# Shaping a minibinder against a Lachnospiraceae molecular chaperone

The binder covers an exposed strand of its target, a molecular chaperone from Lachnospiraceae, along with neighboring strands and loops. This surface mixes hydrophobic side chains with clusters of acidic ones.

Target sequence: MTRLTKYEKETIILTNEEDDFWNVFTYNKGLQRRFMSFAEQYPENCRFKSQNNEGGMTFEIDKGRLSVRLTAPYTADRKKAASNNAKSHGLNSQRNKIKVEDQTYYE

Starting binder, 78 residues: SLREEYRRRLGKLIVFFGEDNSYIELTPEEVDKNPEEYRPRIERLLARAERRNYDEVLRERFKLFLEYFEFLKAEEEQ

Modelled complex:
Amino acid sequence: MTRLTKYEKETIILTNEEDDFWNVFTYNKGLQRRFMSFAEQYPENCRFKSQNNEGGMTFEIDKGRLSVRLTAPYTADRKKAASNNAKSHGLNSQRNKIKVEDQTYYE
Amino acid sequence: SLREEYRRRLGKLIVFFGEDNSYIELTPEEVDKNPEEYRPRIERLLARAERRNYDEVLRERFKLFLEYFEFLKAEEEQ
Repeated sequence: MTRLTKYEKETIILTNEEDDFWNVFTYNKGLQRRFMSFAEQYPENCRFKSQNNEGGMTFEIDKGRLSVRLTAPYTADRKKAASNNAKSHGLNSQRNKIKVEDQTYYE
Repeated sequence: SLREEYRRRLGKLIVFFGEDNSYIELTPEEVDKNPEEYRPRIERLLARAERRNYDEVLRERFKLFLEYFEFLKAEEEQ
């Protein structure tokens, strides 16, 4: 059994025009817990599909229940529209995270 | 057309590497712009997926991207 490096613990998200769901594969333990909890509470909107030998998990989650925010890295080219001053580097590193929609009360 | 079928089936692929928030986003539109930039990346992802027994959906989608790269190359050579 081969140990995964930090960089091999990827999260892979895919969809297409034919599917009404996202397919998500992840080694990220925080995401795994969030997806498992969401699938348990809302099995019609999120489903656990499989787990590989290294503990990577695959889920399906309906479109509209997953929000993925992709932002450019903080560089001079990514203009800071907010008029705030320089920020500490730590907070901006989290802007590219995957977020499961917590609006489980979509009524 | 065959190109339109590929574009519908390929859709969007996003890969986050580790916990560092680095990522790639790949759509048919991005592949069309610079297919040779993405080919080695997809080849590496497929090899890893096969070695580590990733879900079949992932392996098949990576293979579909590679098939599309060959389609584009054949069109360009005509």

All structures and outcomes here are computed predictions, with nothing measured in the laboratory. Each step mutates the incumbent, the best design so far, and is judged against it.

## Step 1: R51E

Would R51E be expected to raise or lower binding? Raise it, most likely, and by a lot.

In binder helix 3, arginine forms a salt bridge with target E8, whereas glutamate finds no lasting partner. Elsewhere, binder V57 gains contact with target N23. These changes do not readily explain so large a gain. R51E is carried forward.

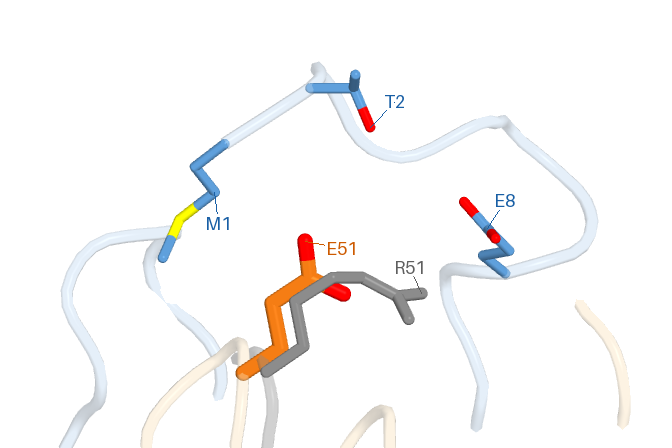
R51E with target M1, T2 and E8, showing the old side chain in gray, the new one in orange and target residues in blue. Only one of the repeated predictions is pictured each time, with dashes for its possible hydrogen bonds; only those that persist from model to model count as bonds in the text.

## Step 2: R52I

What's the binding verdict on R52I? Very unfavorable: much weaker predicted binding.

Binder R52, also in helix 3, hydrogen-bonds to target T2 and N52, rests against L4 and forms a salt bridge with E54. With isoleucine, the binder cannot be placed reliably. A short hydrocarbon presumably lacks the reach and charge to hold this network together. The incumbent stays.

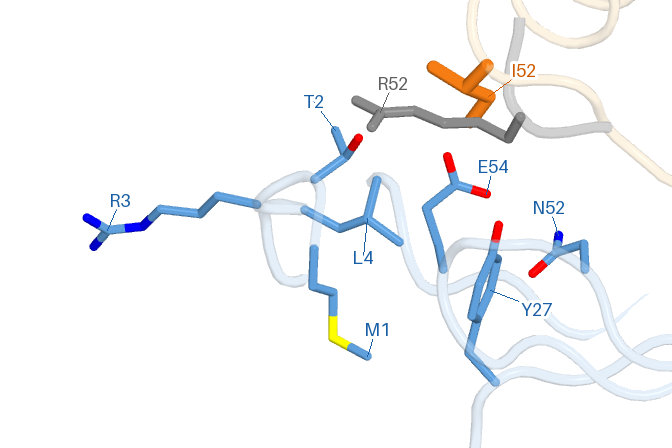
R52I with target T2, L4, N52 and E54.

## Step 3: L10V/F16I

Does L10V/F16I improve binding, or is it a liability? It improves predicted binding.

Position 10 in binder helix 1 only grazes target T15 and N16 with either residue. In strand 1, I16 keeps the backbone hydrogen bond to target T11 and contact with N96 and I98, but no longer reaches V68 or L70. Binder R8, D55 and R61 gain salt bridges to target E18, K49 and D19, respectively. Isoleucine's preference for strands may help, although neither mutation is tested alone. Both join the incumbent.

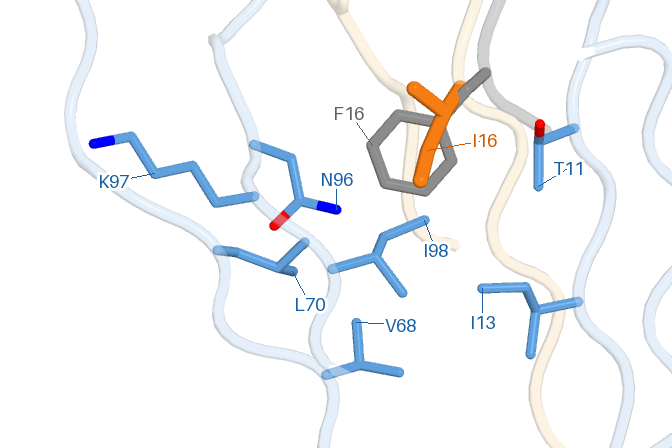
F16I with target T11, V68, L70, N96 and I98.

## Step 4: Y54M

Relative to the incumbent, should Y54M raise or lower binding? It is expected to lower it sharply.

From a binder loop, Y54 hydrogen-bonds to target E10 and nestles among I12, F25 and Y27. Methionine retains only F25, and binder R52 loses contacts with target T2 and L4. The site appears to need both a broad ring and a polar tip, so tyrosine stays.

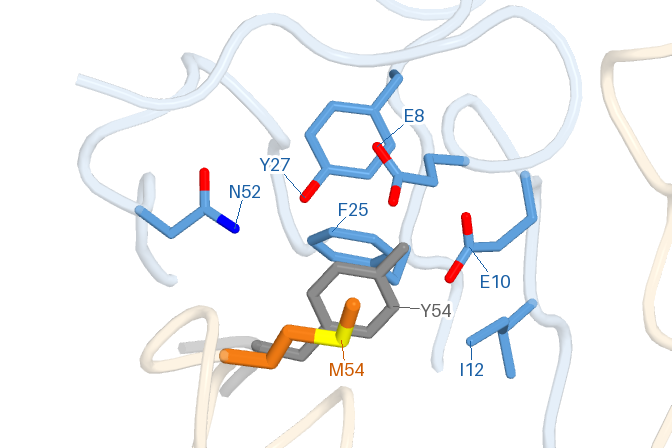
Y54M with target E10, I12, F25 and Y27.

## Step 5: N53S

What's the verdict on N53S? Indifferent: no real change in predicted binding.

Either residue in this binder loop merely brushes target N52, suggesting that the side chain contributes little. A backbone hydrogen bond appears between binder E19 and target K6, while binder Y23 loses its bond to target Q94. The mutation is not kept.

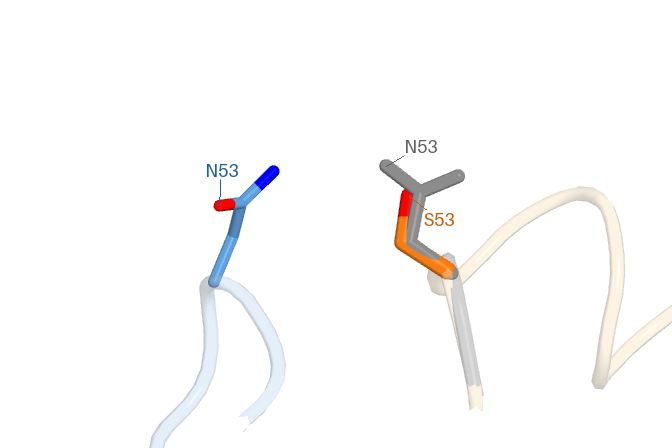
Binder mutation N53S with the target's own N53.

## Step 6: R48G/D55L

Is R48G/D55L an improvement or a liability? It's a predicted liability.

Glycine in binder helix 3 removes the salt bridges from R48 to target E8 and E10. Leucine at loop position 55 still meets target T58, but gives up aspartate's salt bridge to K49 and hydrogen bond to S50. Either loss of charge pairing could matter, and glycine may also loosen the helix. The incumbent stands.

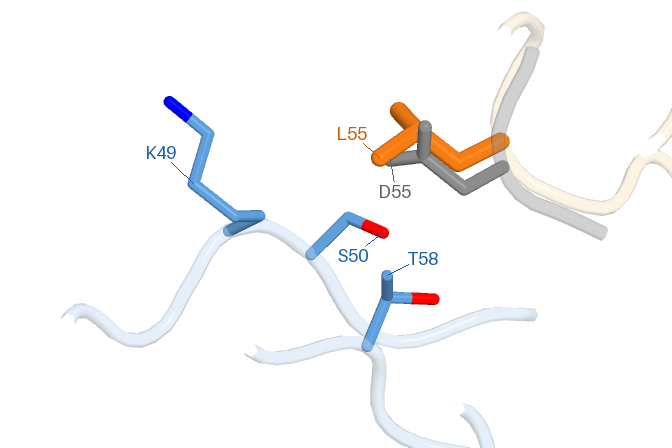
D55L with target K49, S50 and T58.

## Step 7: Y23D

Would Y23D be expected to raise or lower binding? Lower it, most likely.

In binder strand 2, tyrosine lies against target L70, Q94 and R95 and hydrogen-bonds to Q94. Aspartate hardly reaches the target, just skimming N96. A small charged group is probably a poor cover for this partly hydrophobic patch. Tyrosine is retained.

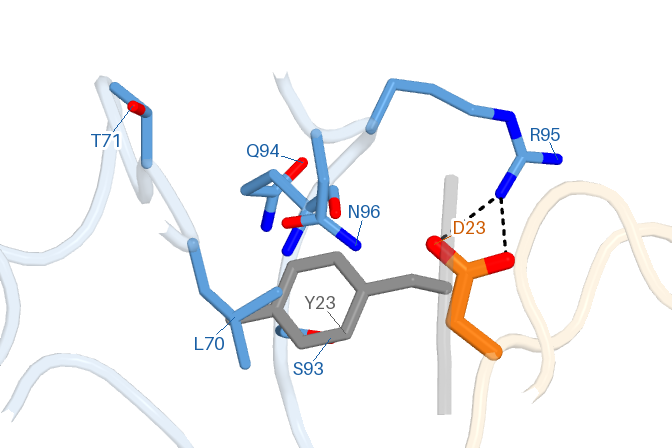
Y23D with target L70, Q94, R95 and N96.

## Step 8: R8A/R48M

What's the binding verdict on R8A/R48M? Unfavorable: weaker modelled binding.

Alanine in binder helix 1 keeps the backbone hydrogen bond to target E17 but loses the salt bridge to E18. Methionine at 48 touches target E8 without arginine's salt bridges to E8 and E10, although binder R44 now pairs with E10. Removing positive charges beside these acids plausibly hurts, but the cost cannot be assigned to one mutation. Neither is kept.

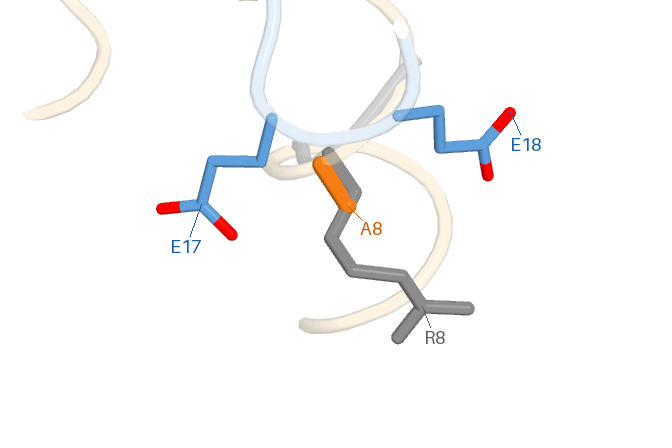
R8A with target E17 and E18.

## Step 9: R41F/E51R

Does R41F/E51R help binding or harm it? Neither; it's predicted to be neutral.

Position 41 in binder helix 3 has no persistent target partner with either residue. E51 rests against target M1, and the restored arginine loses that contact. Reversing step 1 costs surprisingly little here, so the effect of position 51 may depend on the surrounding sequence. The incumbent keeps R41 and E51.

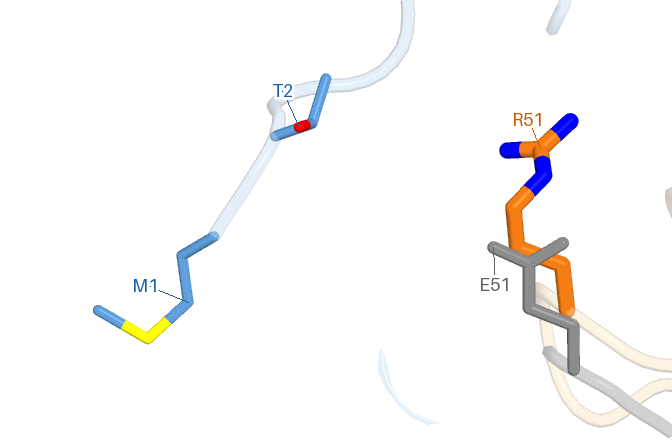
E51R with target M1 and T2.

## Step 10: S22F

Should S22F raise or lower binding? The prediction is that it lowers it.

Serine in binder strand 2 touches target S93, while phenylalanine settles against nothing on the target. Binder R8, G18 and Y23 also lose polar links to target E18, Y7 and Q94, respectively. The bulky ring may disturb how the two proteins sit together. Serine stays.

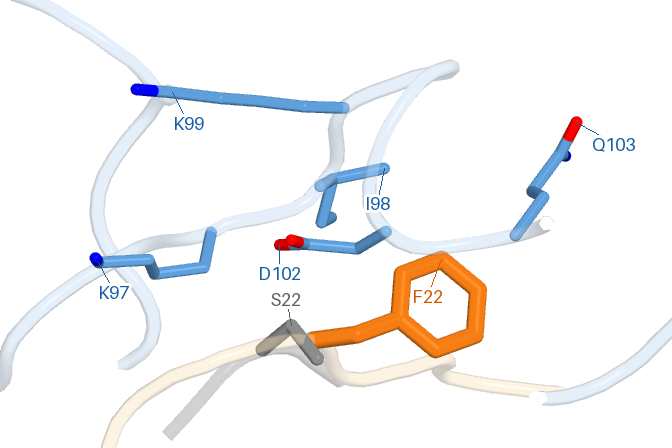
S22F, with the old binder laid onto the new pose, and target K97, I98, K99, D102 and Q103.

## Step 11: F17N

What's the verdict on F17N? Favorable: stronger predicted binding.

In binder strand 1, phenylalanine makes only glancing contact with target Y7 and E10, whereas asparagine sits against Y7. A smaller, polar residue may fit this spot more comfortably. The explanation is incomplete, since binder Y23 and R61 lose hydrogen bonds to target Q94 and T15, respectively. F17N joins the incumbent.

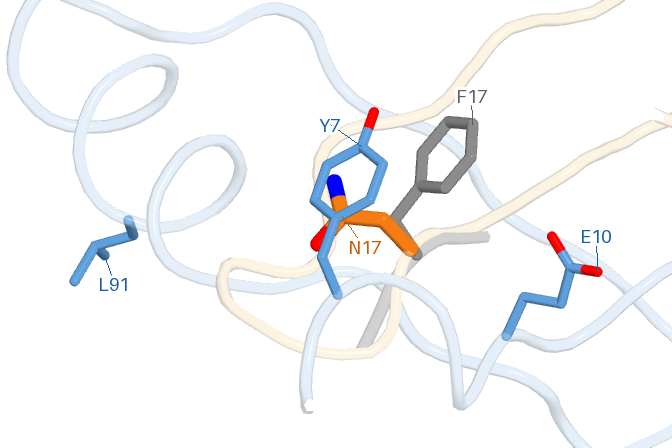
F17N with target Y7, E10 and L91.

## Step 12: I16Y

Does I16Y improve binding, or is it a liability? It's a liability in the predictions.

Tyrosine preserves strand 1's backbone bond to target T11, contacts N96 and I98, and hydrogen-bonds to the N96 backbone. However, binder R9 loses contact with target E18, and binder G18 loses its backbone bond to target Y7. Together with step 3, this hints that an aromatic ring here costs more than its local contacts return. Isoleucine stays.

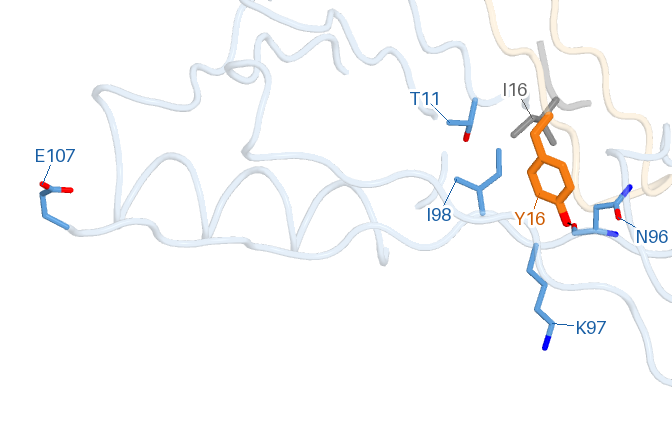
I16Y with target T11, N96 and I98.

## Step 13: V57I

Would V57I be expected to raise or lower binding? Neither; it would likely leave binding unchanged.

Both side chains lean on target N23 from binder helix 4. The extra carbon apparently finds nothing useful to do, and the incumbent keeps valine.

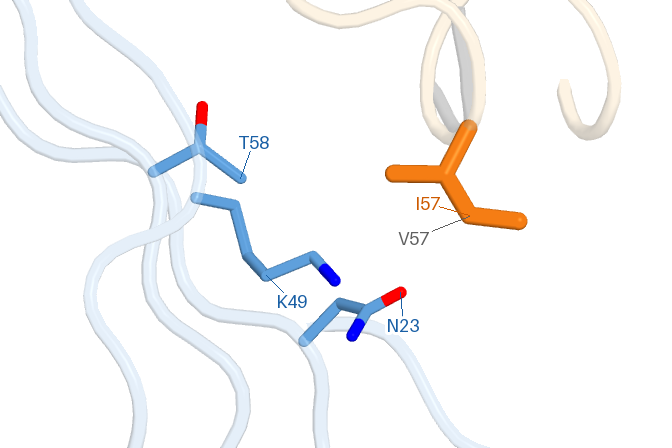
V57I with target N23, K49 and T58.

## Step 14: K12T/E51R

What's the binding verdict on K12T/E51R? Indifferent: computed binding is about the same.

Position 12 in binder strand 1 bonds to target T15 through the backbone, which threonine can do as well as lysine. Position 51 stays at the fringe near target M1 with either charge, again suggesting that glutamate's early advantage depends on context. Neither mutation is adopted.

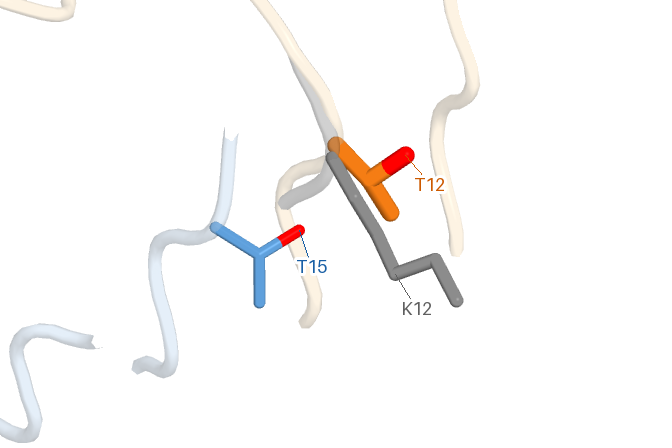
K12T with target T15.

## Step 15: E25M

Is E25M an improvement or a liability? Neither; it's modelled as neutral.

Glutamate and methionine both rest on target L70 from binder strand 2. The contact probably uses the carbon portion of the side chain, which both provide. The incumbent is unchanged.

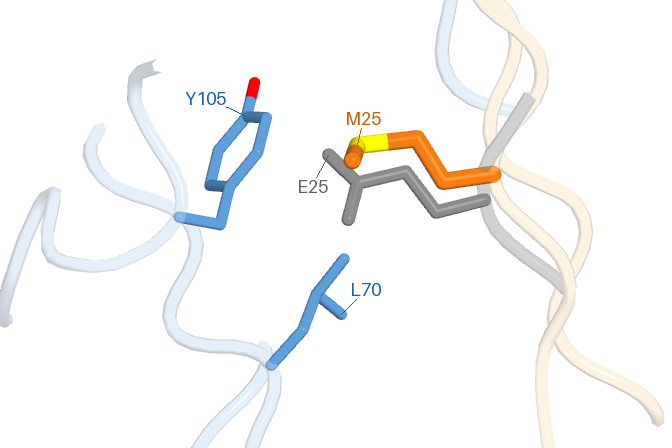
E25M with target L70 and Y105.

## Step 16: Y23L/R52T

Relative to the incumbent, would Y23L/R52T raise or lower binding? It is expected to lower it greatly.

Leucine in binder strand 2 keeps contact with target L70 but loses N96 and the hydrogen bond to the T71 backbone. Threonine in helix 3 hydrogen-bonds to target N52 and N53, yet gives up M1, T2, L4 and the salt bridge to E54. Steps 2 and 7 suggest that both positions could contribute to the loss. Neither mutation is kept.

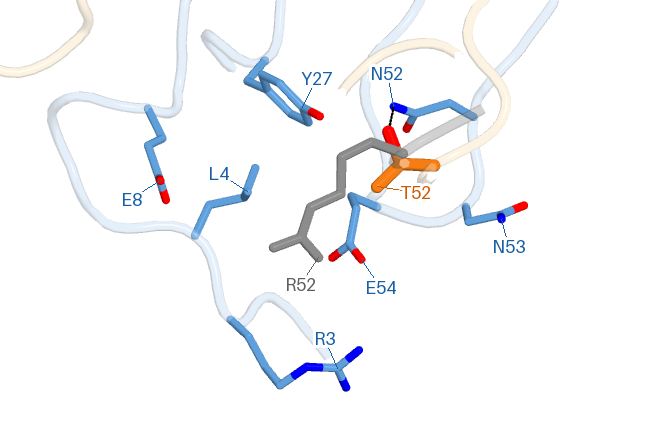
R52T with target L4, N52, N53 and E54.

## The best design

The top-ranked variant carries L10V/F16I/F17N/R51E and is predicted to bind far better than the start, with a confidently modelled interface.

Final sequence: SLREEYRRRVGKLIVINGEDNSYIELTPEEVDKNPEEYRPRIERLLARAEERNYDEVLRERFKLFLEYFEFLKAEEEQ

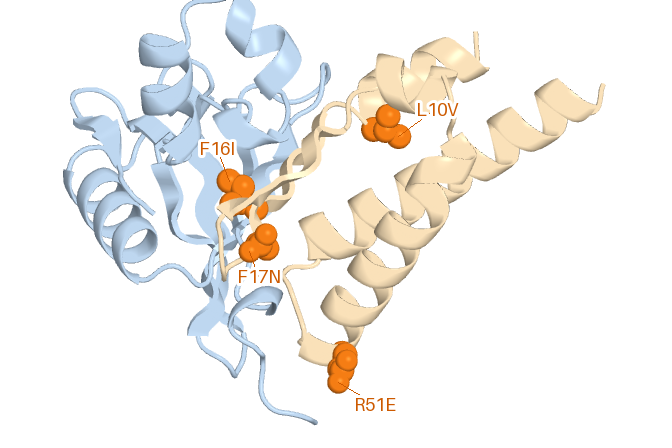
The whole final complex, with the target in pale blue, the binder in pale orange and side chains that differ from the start as orange spheres.

## What this target wants from a binder

The predictions favor a binder strand whose backbone, at positions 12, 14 and 16, pairs with target T15, I13 and T11. The clearest side-chain needs are arginine at 52, spanning target T2 and E54, and tyrosine at 54, set among target E10, I12, F25 and Y27. Tyrosine at 23 is favored over the target's L70 patch. Paired mutations also support keeping binder R8, R48 and D55 near opposite charges, although their separate contributions are unresolved.

Within the binder's strands, the predictions prefer modest side chains at three sites: isoleucine at 16, asparagine at 17 and serine at 22. Binder positions 12, 25, 41, 53 and 57 appear tolerant of the substitutions tried, and the value of E51 seems to vary with context. The changes to avoid are aromatic rings at 16, 17 or 22, loss of the complementary charges, and smaller replacements for binder Y23, R52 or Y54.